The site on this target, a DUF6314 domain-containing protein from Pseudomonadota, posed a problem of mixed chemistry. Its strands exposed small alanines, glycines and valines among several arginines, with glutamates nearby, so the antibody Fv had to cover a nonpolar surface while accommodating both charges. Nothing was measured in a laboratory: every structure and outcome was a computed prediction.

Target: MRDLRGFLEGAWRLRRRLEDRRGGRCGRFDGAAVFAPAGGELVYRERGVLRLGRYQGRAGRVYRYRFPAPGRADVAFEDGAAFHALDLGDGRCVVEHRCRDDIYRGRFHVAGPDAWQVVWLVAGPRKDQILTAGYQRVA

Starting Fv: VH: EVQLQESGAELMKPGASVKISCKATGYTFTYYPMEWIKQRPGHSLEWIGEIYPGIQFSYYNEKVKGKVTFTADASSNTAYMQLSSLTSEDSAVYYCARDDLYDVYWGQGTTLTVSS VL: DIELTQSPATLSVTPGDSVSLSCRASQSVKKKLHWYQQKSHESPRLLIKYTNKLQSGIPSRFSGSGSGTDFTLSINSVETEDFGVYFCQQSNSLPPTFGGGTKLDIK

Co-folded model of the target and the binder:
Amino acid sequence: MRDLRGFLEGAWRLRRRLEDRRGGRCGRFDGAAVFAPAGGELVYRERGVLRLGRYQGRAGRVYRYRFPAPGRADVAFEDGAAFHALDLGDGRCVVEHRCRDDIYRGRFHVAGPDAWQVVWLVAGPRKDQILTAGYQRVA
Amino acid sequence: EVQLQESGAELMKPGASVKISCKATGYTFTYYPMEWIKQRPGHSLEWIGEIYPGIQFSYYNEKVKGKVTFTADASSNTAYMQLSSLTSEDSAVYYCARDDLYDVYWGQGTTLTVSS
Amino acid sequence: DIELTQSPATLSVTPGDSVSLSCRASQSVKKKLHWYQQKSHESPRLLIKYTNKLQSGIPSRFSGSGSGTDFTLSINSVETEDFGVYFCQQSNSLPPTFGGGTKLDIK
């Protein structure tokens, strides 16, 4: 990937499957994600509806993406705290983030010029989750 | 520069439907969600919901379930909010807004008056 | 929904006075609290984002502080152009919600 910023920029249809292995529940998230220029960054915003057992509700996230090199990004939370680095030069990347006792391990894959995926494994004392997300470019 | 231009004031009868528009210029319309906010006279602001124009994904405040429908036309850079089964409780100023983490841009507002 | 309680409801001051406007959230909104000014017949104007990030074009006499559930908008040496209604808004939890407002009036 020679231009990760250019690849990510824009609007994406987001479909995510959640498996909550601690509670034995599966869910689906359907929604939108956008990467939009702001303040020299791309601001990632997602919104959608999560259906998990009897639960149905809104879920969303905001991240900040900075691009220190053409195939690389530094990803931060909304408040600027570091989340993970991302190197998709070869179209695949494994990342890790530790939040107290929880470990977040992400596997990223560029599936084509208009599609990418990420699988998050979240493990900790109170968490055992697999989140599989597919992104499909929308014009 | 970012600008949001809303349609003109509306005077409606109870039971009717109305469609308010918000035309966006100065940015890539499909890159940002468009939010809608209601303000009744003498009241604070109430978030109605948002639409992601590129994929036509909308999320509504539960308080407006069944009342409001968002649409967007990417070819004209215009977002729409339709209100149905109007009552006097729908009389308010309606704003569109675009939030990009650093700034928020507001339309000028559309005044809706519902009277019998 | 997160309830934002603003106090006082009305604050009457003389130009030159310094004032503080309070916003209290019913649960933590971390630092995702924003301040708007609204004058009669106008759209809201963003003053401060994320507790203390002063917006471009807003005079430096405005400042914000707080965290969690208690937030303050401060105006150092109020000018006549500052009279109007001030709203806080949280973006930590859906739906975003607004406070009831504080009207800043001439004494």
């Amino acid at each position: 990937m020679r231009d990760l910023r250019g690849f990510l920029e824009g609007a994406w249809r987001l479909r995510r499957r959640l498996e909550d292995r601690r509670g034995g529940r599966c869910g689906r998230f359907d929604g939108a994600a956008v990467f939009a220029p702001a303040g020299g960054e791309l601001v990632y915003r997602e919104r959608g509806v999560l259906r998990l057992g009897r639960y149905q509700g809104r879920a969303g996230r905001v991240y900040r993406y900075r691009f220190p090199a053409p195939g690389r990004a530094d990803v931060a939370f909304e408040d600027g705290a570091a989340f993970h680095a991302l190197d998709l030069g070869d179209g695949r990347c494994v990342v890790e983030h530790r939040c107290r006792d929880d470990i977040y391990r992400g596997r990223f894959h560029v599936a084509g010029p208009d599609a990418w995926q990420v699988v998050w494994l979240v493990a900790g004392p109170r968490k055992d989750q697999i989140l599989t997300a597919g992104y499909q470019r929308v014009a | 520069e970012v600008q949001l231009q809303e349609s003109g004031a509306e005077l409606m009868k109870p039971g009717a439907s109305v469609k308010i528009s918000c035309k966006a210029t100065g940015y890539t319309f499909t890159y940002y969600p468009m939010e809608w906010i209601k303000q009744r006279p003498g009241h604070s602001l109430e978030w109605i919901g948002e639409i992601y124009p590129g994929i036509q994904f909308s999320y509504y405040n539960e308080k407006v379930k069944g009342k409001v429908t968002f649409t967007a036309d990417a070819s004209s850079n215009t977002a729409y909010m339709q209100l149905s089964s109007l009552t006097s409780e729908d009389s308010a100023v309606y704003y569109c807004a675009r939030d990009d983490l650093y700034d928020v841009y507001w339309g000028q507002g559309t005044t809706l008056t519902v009277s019998s | 929904d997160i309830e934002l309680t603003q106090s006082p409801a009305t604050l009457s001051v003389t130009p030159g006075d310094s004032v503080s406007l309070s916003c209290r959230a019913s649960q933590s909104v971390k630092k995702k609290l924003h301040w708007y000014q609204q004058k009669s017949h106008e759209s809201p104007r963003l003053l401060i984002k994320y507790t203390n990030k002063l917006q471009s074009g807003i005079p430096s006499r405005f400042s914000g502080s707080g965290s969690g559930t208690d937030f303050t908008l401060s105006i150092n040496s109020v000018e006549t152009e500052d009279f109007g209604v001030y709203f806080c808004q949280q973006s930590n939890s859906l739906p975003p919600t607004f406070g009831g407002g504080t009207k800043l009036d001439i004494k």

The prefixes H: and L: mark the antibody's heavy and light chains, each numbered sequentially; unprefixed residues belong to the target. Initially, CDR-H1 lay against Glu9, Gly10, Ala36 and Pro37, while CDR-H2 covered Gly31, Ala32 and Val34. H:Glu50, H:Asp99 and L:Lys32 formed salt bridges with Arg47, Arg45 and Glu78, respectively. Each step was compared with the incumbent, the best design up to that point.

## Step 1: CDR-H2 and CDR-L3

H:Gly54Met + H:Phe57His + H:Tyr59Glu + L:Leu94Tyr ranked lower than the starting design. H:Glu59 formed a salt bridge with Arg58, and H:Met54 reached Ala11. However, H:His57 touched only Arg58, whereas phenylalanine had covered Gly31, Ala32, Arg47 and Gly48. L:Tyr94 lost leucine's contacts with Arg47 and Arg58, and H:Tyr52 left Ala32 and Val34. The lost packing may have outweighed the new charge pair.

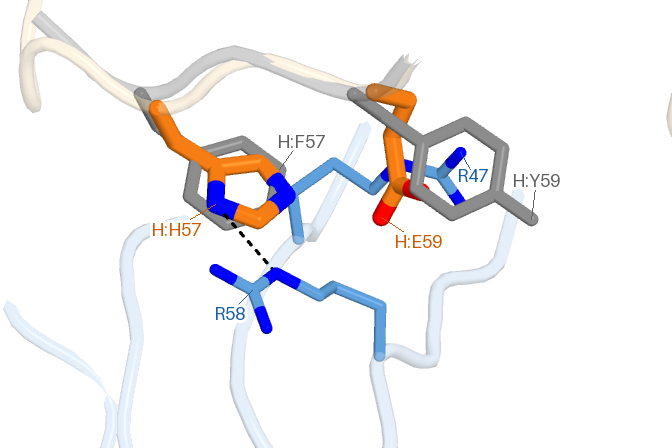
H:Phe57His and H:Tyr59Glu are shown with Arg47 and Arg58, with old side chains gray, new ones orange and target residues blue. These views use one predicted model apiece and draw its polar contacts as dashes; some don't hold up in repeat predictions, and the text doesn't count them.

## Step 2: Heavy positions 31 and 54

With H:Tyr31Arg + H:Gly54Leu, computed binding went down sharply. In CDR-H1, arginine paired with Glu9 but gave up tyrosine's packing against Pro37. H:Leu54 settled against Val138, which H:Ile55 no longer touched. These modest exchanges did not explain so large a drop.

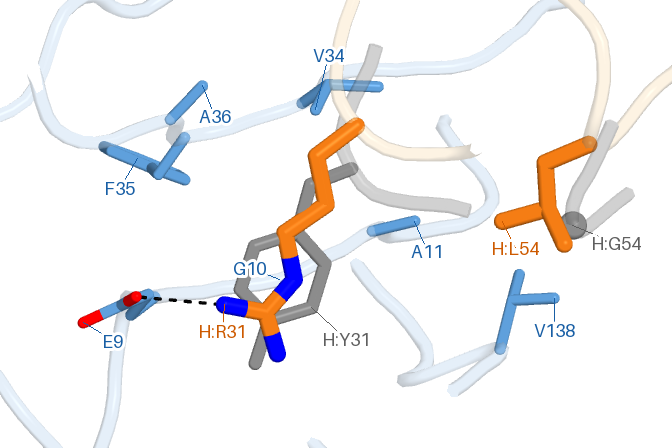
H:Tyr31Arg and H:Gly54Leu are shown with Glu9, Gly10, Val34 and Val138.

## Step 3: Heavy positions 54 and 57

H:Gly54Ala + H:Phe57Leu was expected to be a weaker binder. Alanine only grazed Ala11 and Val138, and leucine kept just Gly31 from the patch beneath the phenylalanine ring. Coverage was apparently lost without a compensating interaction, although replacing the flexible glycine could also have strained the loop.

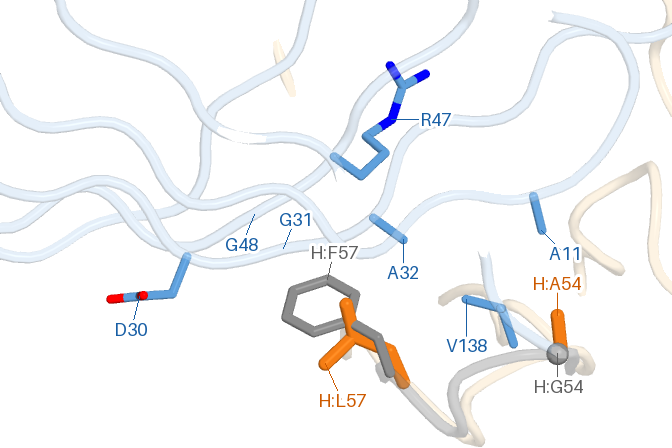
H:Phe57Leu and H:Gly54Ala are shown with Ala11, Gly31, Ala32, Arg47, Gly48 and Val138.

## Step 4: The three heavy-chain loops

H:Thr30Asn + H:Phe57Trp + H:Tyr59Phe + H:Tyr102Phe left computed binding essentially unchanged, and the starting design remained the incumbent. Position 30 had scarcely been in contact. H:Trp57 still covered Gly31, Arg47 and Gly48, and H:Phe59 lay against Arg47 and Arg58. Without a hydroxyl, H:Phe102 lost the hydrogen bonds to Glu41 and Arg64 but packed against Val43 and Arg64. The aromatic swaps seemed tolerated, though opposing effects could have cancelled.

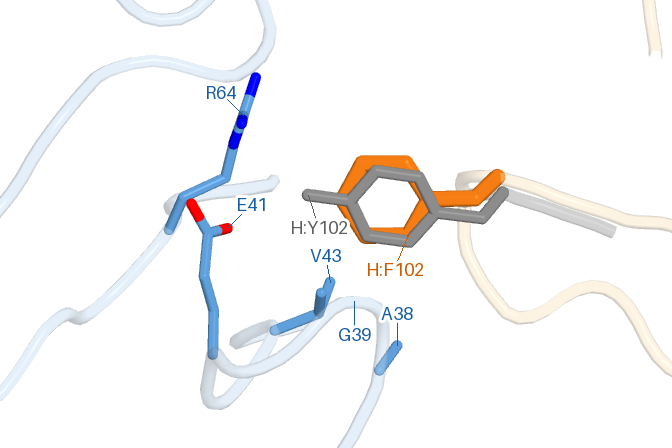
H:Tyr102Phe is shown with Ala38, Gly39, Glu41, Val43 and Arg64.

## Step 5: Heavy positions 32, 33, 59 and 102

The predicted effect of H:Tyr32Trp + H:Pro33Ile + H:Tyr59His + H:Tyr102Ser was strongly negative, and no reliable complex emerged. Previously, H:Tyr32 had hydrogen-bonded to the Pro37 backbone, H:Pro33 had rested on Arg45, and H:Tyr59 on Arg58. Serine was probably too short to replace H:Tyr102 between Glu41 and Arg64, but no single cause could be isolated.

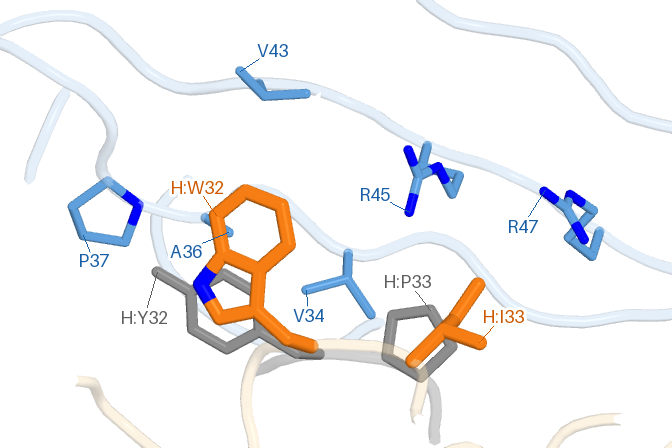
H:Tyr32Trp and H:Pro33Ile are shown with Ala36, Pro37 and Arg45.

## Step 6: Heavy positions 50, 59 and 99 with CDR-L3

H:Glu50Gln + H:Tyr59Lys + H:Asp99Tyr + L:Leu94Phe ranked far lower, and its binding mode could not be modelled with confidence. The mutations removed the carboxylates paired with Arg47 and Arg45, added a positive charge near Arg58 and enlarged a side chain that had lain against Arg47 and Arg58. Their combined charge shift plausibly clashed with this basic surface.

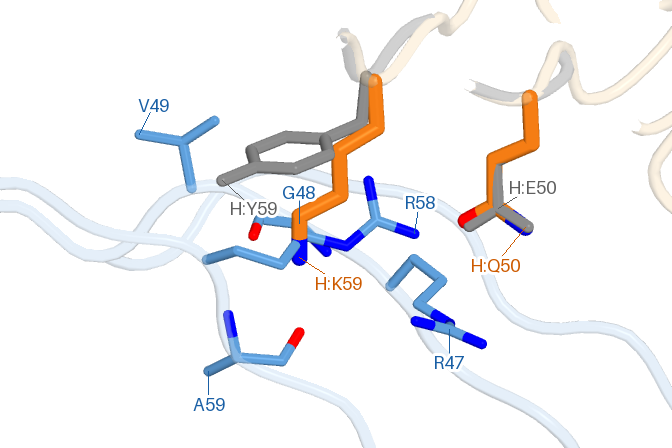
H:Tyr59Lys and H:Glu50Gln are overlaid on the earlier pose, with Arg47 and Arg58.

## Step 7: Heavy positions 31 and 59

Computed binding went down for H:Tyr31Arg + H:Tyr59Ala. Arginine again traded Pro37 packing for a salt bridge to Glu9, while alanine hardly reached Arg58, which tyrosine had packed against. In both its appearances, H:Arg31 formed this charge pair within a lower-ranking design, although it was never tested alone.

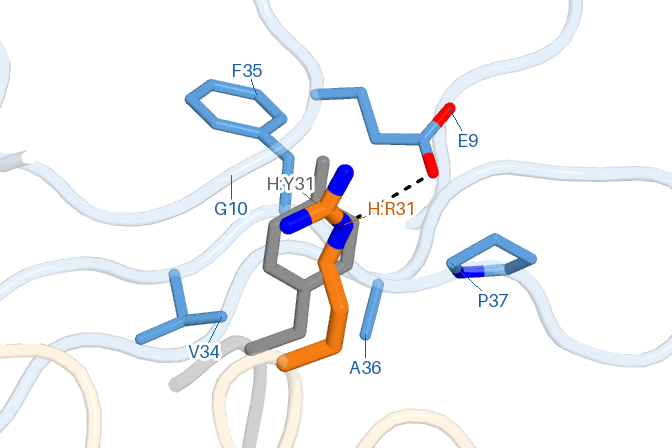
H:Tyr31Arg is shown with Glu9, Gly10 and Pro37.

## Step 8: Heavy position 57 and light position 93

H:Phe57Asp + L:Ser93Gly ranked higher and became the incumbent. Aspartate gave up the ring's packing but formed a salt bridge with Arg13. H:Ile55 gained Ala11, and H:Tyr59 moved from Arg58 to Gly48 and hydrogen-bonded to the Arg47 backbone. Light position 93 made no stable contact before or after, so aspartate was the likelier contributor. Unlike histidine or leucine, it could offer Arg13 a complementary charge.

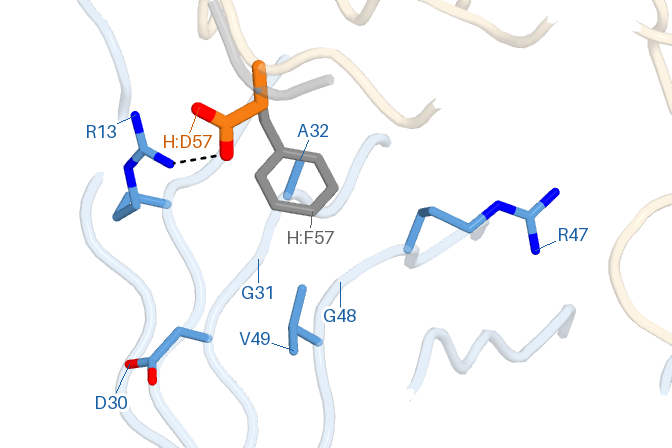
H:Phe57Asp is shown with Arg13, Gly31, Ala32, Arg47 and Gly48.

## Step 9: Heavy positions 100 and 102

H:Asp100Ser + H:Tyr102Arg was expected to be a much weaker binder. Serine lost aspartate's contact with Ala38. Arginine merely brushed Ala38 and Gly39 and made neither of tyrosine's hydrogen bonds, while H:Leu101 lost Glu78. Because phenylalanine had also lacked those bonds in step 4, lost ring packing or repulsion from Arg64 seemed better explanations.

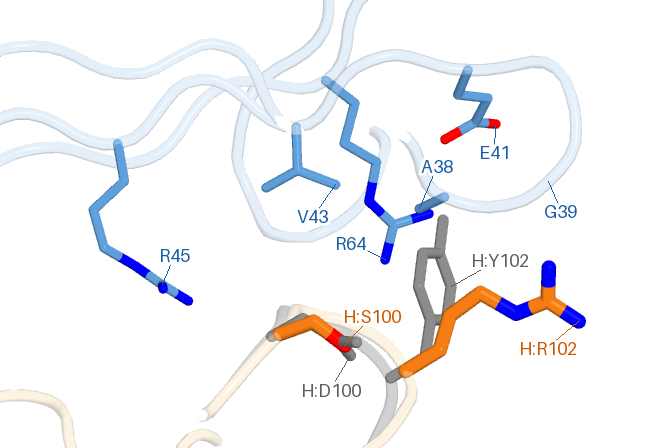
H:Tyr102Arg and H:Asp100Ser are shown with Ala38, Gly39, Glu41, Arg45 and Arg64.

## Step 10: CDR-H2, CDR-H3 and CDR-L3

For H:Tyr59His + H:Asp100Pro + H:Tyr102Ser + L:Leu94Ile, computed binding went down steeply, leaving no trustworthy pose. The replaced residues had contacted both the Arg47 region and the Ala38 region, and proline may also have distorted CDR-H3. H:His59 and H:Ser102 had appeared together in step 5 with a similar result, but their effects remained inseparable.

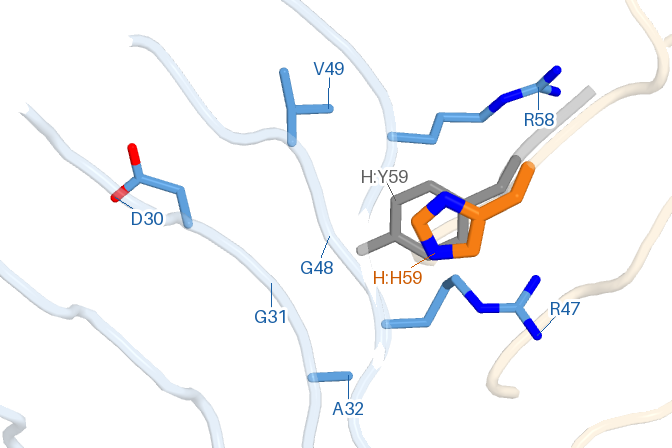
H:Tyr59His is shown with Arg47, Gly48 and Arg58.

## Step 11: Heavy positions 52, 54 and 59 with CDR-L3

The predicted effect of H:Tyr52Asn + H:Gly54Ile + H:Tyr59Phe + L:Leu94Glu was negative. Tyrosine at heavy position 52 had spanned Ala32, Val34 and Arg47, whereas asparagine only skimmed Ala32. H:Phe59 could not hydrogen-bond to the Arg47 backbone, and H:Ile54 took over Ala11 from H:Ile55. L:Glu94 replaced leucine's packing with a salt bridge to Arg47, which apparently did not offset the losses.

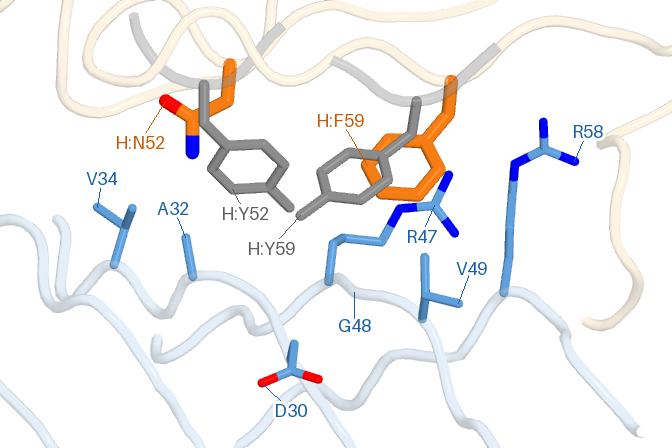
H:Tyr59Phe and H:Tyr52Asn are shown with Ala32, Val34, Arg47 and Gly48.

## Step 12: Heavy positions 52 and 99

H:Tyr52Leu + H:Asp99Thr ranked lower. Like asparagine, leucine kept only a faint contact with Ala32, suggesting that hydrophobicity could not replace the ring's reach. Heavy position 99 was marginally in touch with Arg45 both before and after, but its CDR-H3 neighbours lost contacts with Ala38 and Glu78 and a hydrogen bond to Arg64.

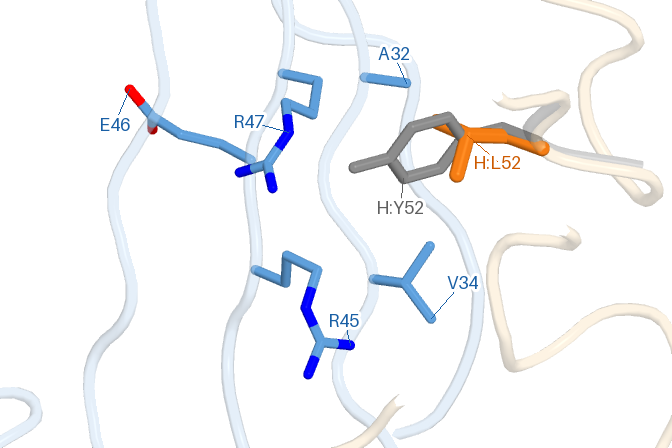
H:Tyr52Leu is shown with Ala32, Val34 and Arg47.

## Step 13: Heavy positions 32 and 52

H:Tyr32Lys + H:Tyr52Trp was expected to be a weaker binder. Lysine preserved the contacts with Ala36 and Pro37, and tryptophan extended its packing to Ala33, Arg45 and Glu46. Yet H:Pro33 lost Arg45 and H:Asp100 lost Ala38. The larger ring may have crowded its neighbours, or the added positive charge may have been unfavorable near the arginines.

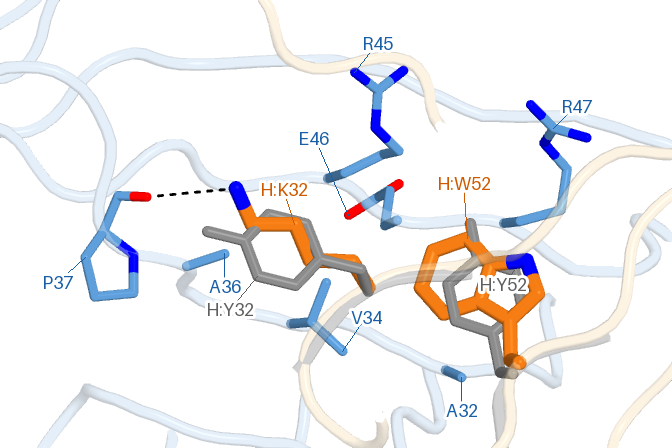
H:Tyr52Trp and H:Tyr32Lys are shown with Ala32, Val34, Ala36, Pro37 and Arg45.

## Step 14: Heavy positions 59 and 102

With H:Tyr59Arg + H:Tyr102His, computed binding went up, and both mutations were carried forward. Histidine kept the hydrogen bonds to Glu41 and Arg64 and added one to the Ala38 backbone. H:Arg59 lost tyrosine's backbone hydrogen bond and sat near the like charges of Arg47 and Arg58. The compact, polar ring was thus the more plausible benefit. The pose also shifted, however, bringing H:Tyr31 onto Val34 and Ala36 and taking H:Ile55 off Ala11 and Val138.

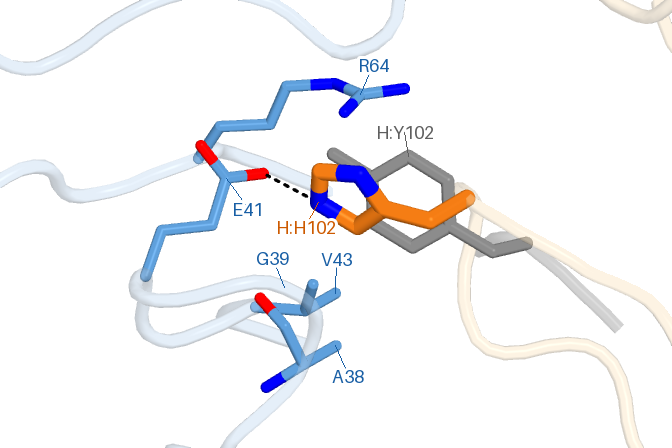
H:Tyr102His is shown with Ala38, Gly39, Glu41 and Arg64.

## Step 15: Heavy positions 59 and 103 with CDR-L3

H:Arg59Tyr + H:Asp103Glu + L:Asn92Asp + L:Pro95Thr ranked higher and replaced the incumbent. Restoring tyrosine removed the like-charge pairing and recovered the hydrogen bond to the Arg47 backbone. L:Thr95 hydrogen-bonded to Arg58, where proline had made no lasting contact. As the pose shifted, framework residue H:Trp47 also met Arg58, while H:Tyr31 lost several contacts. H:Glu103 and L:Asp92 stayed off the target, so the gain probably arose around Arg47 and Arg58.

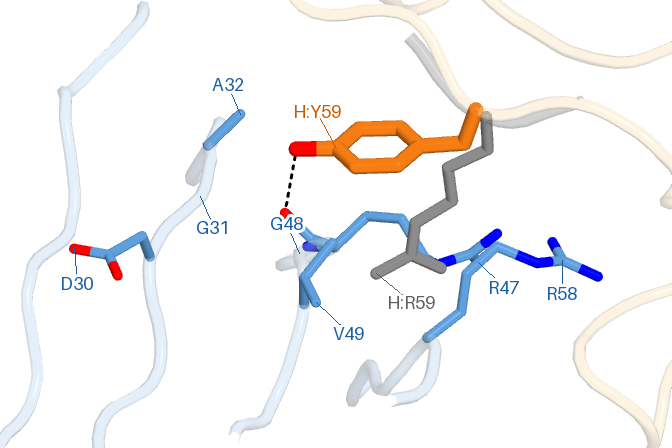
H:Arg59Tyr is shown with Arg47, Gly48 and Arg58.

## Step 16: Heavy positions 32 and 59

The predicted effect of H:Tyr32Glu + H:Tyr59His was negative. Glutamate left Ala36 and Pro37 for salt bridges with Arg45 and Arg47, while histidine retained none of tyrosine's contacts. In the altered pose, H:Glu50 lost Arg47, H:Trp47 lost Arg58 and H:Tyr52 lost Val34. The new charge pairs seemed to come at the expense of established interactions.

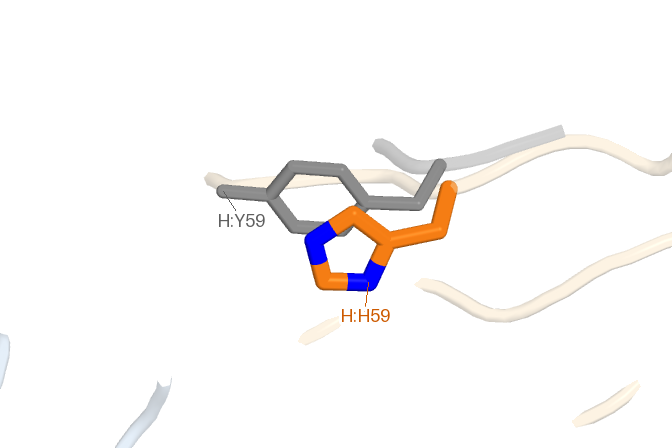
H:Tyr59His is shown with the old binder overlaid on the new pose.

## What the predictions favored

The design from step 15 was the best overall, ranking far above the start with a confidently predicted interface. It carried H:Phe57Asp + H:Tyr102His + H:Asp103Glu + L:Asn92Asp + L:Ser93Gly + L:Pro95Thr.

Final Fv: VH: EVQLQESGAELMKPGASVKISCKATGYTFTYYPMEWIKQRPGHSLEWIGEIYPGIQDSYYNEKVKGKVTFTADASSNTAYMQLSSLTSEDSAVYYCARDDLHEVYWGQGTTLTVSS VL: DIELTQSPATLSVTPGDSVSLSCRASQSVKKKLHWYQQKSHESPRLLIKYTNKLQSGIPSRFSGSGSGTDFTLSINSVETEDFGVYFCQQSDGLTPTFGGGTKLDIK

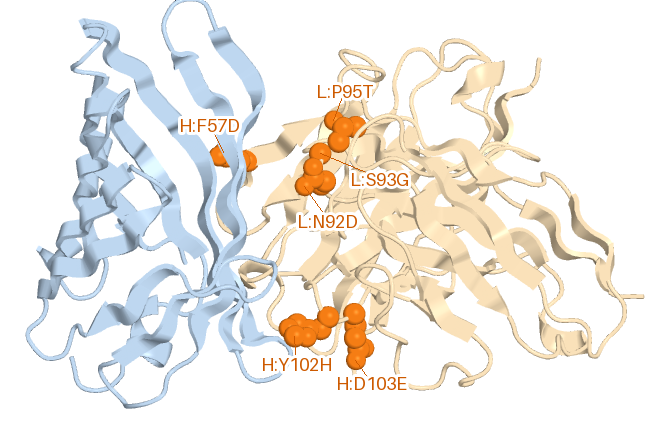
The final complex is shown with the target pale blue, the binder pale orange and side chains differing from the start as orange spheres.

Although no mutation was tested alone, the predictions favored well-placed charges alongside aromatic packing. H:Asp57 paired with Arg13, H:Glu50 with Arg47 and L:Lys32 with Glu78, which L:Tyr50 also engaged. Tyrosines at heavy positions 31, 32, 52 and 59 covered the strands and adjoining loop. Heavy position 102 suited a ring, preferably one able to hydrogen-bond to Glu41 and Arg64, as histidine did. H:Ile55 and H:Leu101 supplied nonpolar packing, while L:Leu94 and the small, polar L:Thr95 held Arg58.

The predictions disfavored combinations that enlarged H:Gly54, replaced H:Tyr52, removed the ring at heavy position 102, or stripped acidic residues facing the arginines. Positive charge near Arg47 and Arg58 appeared best avoided, despite being tolerated once. New salt bridges were no guarantee of better computed binding, particularly where they displaced a well-seated tyrosine.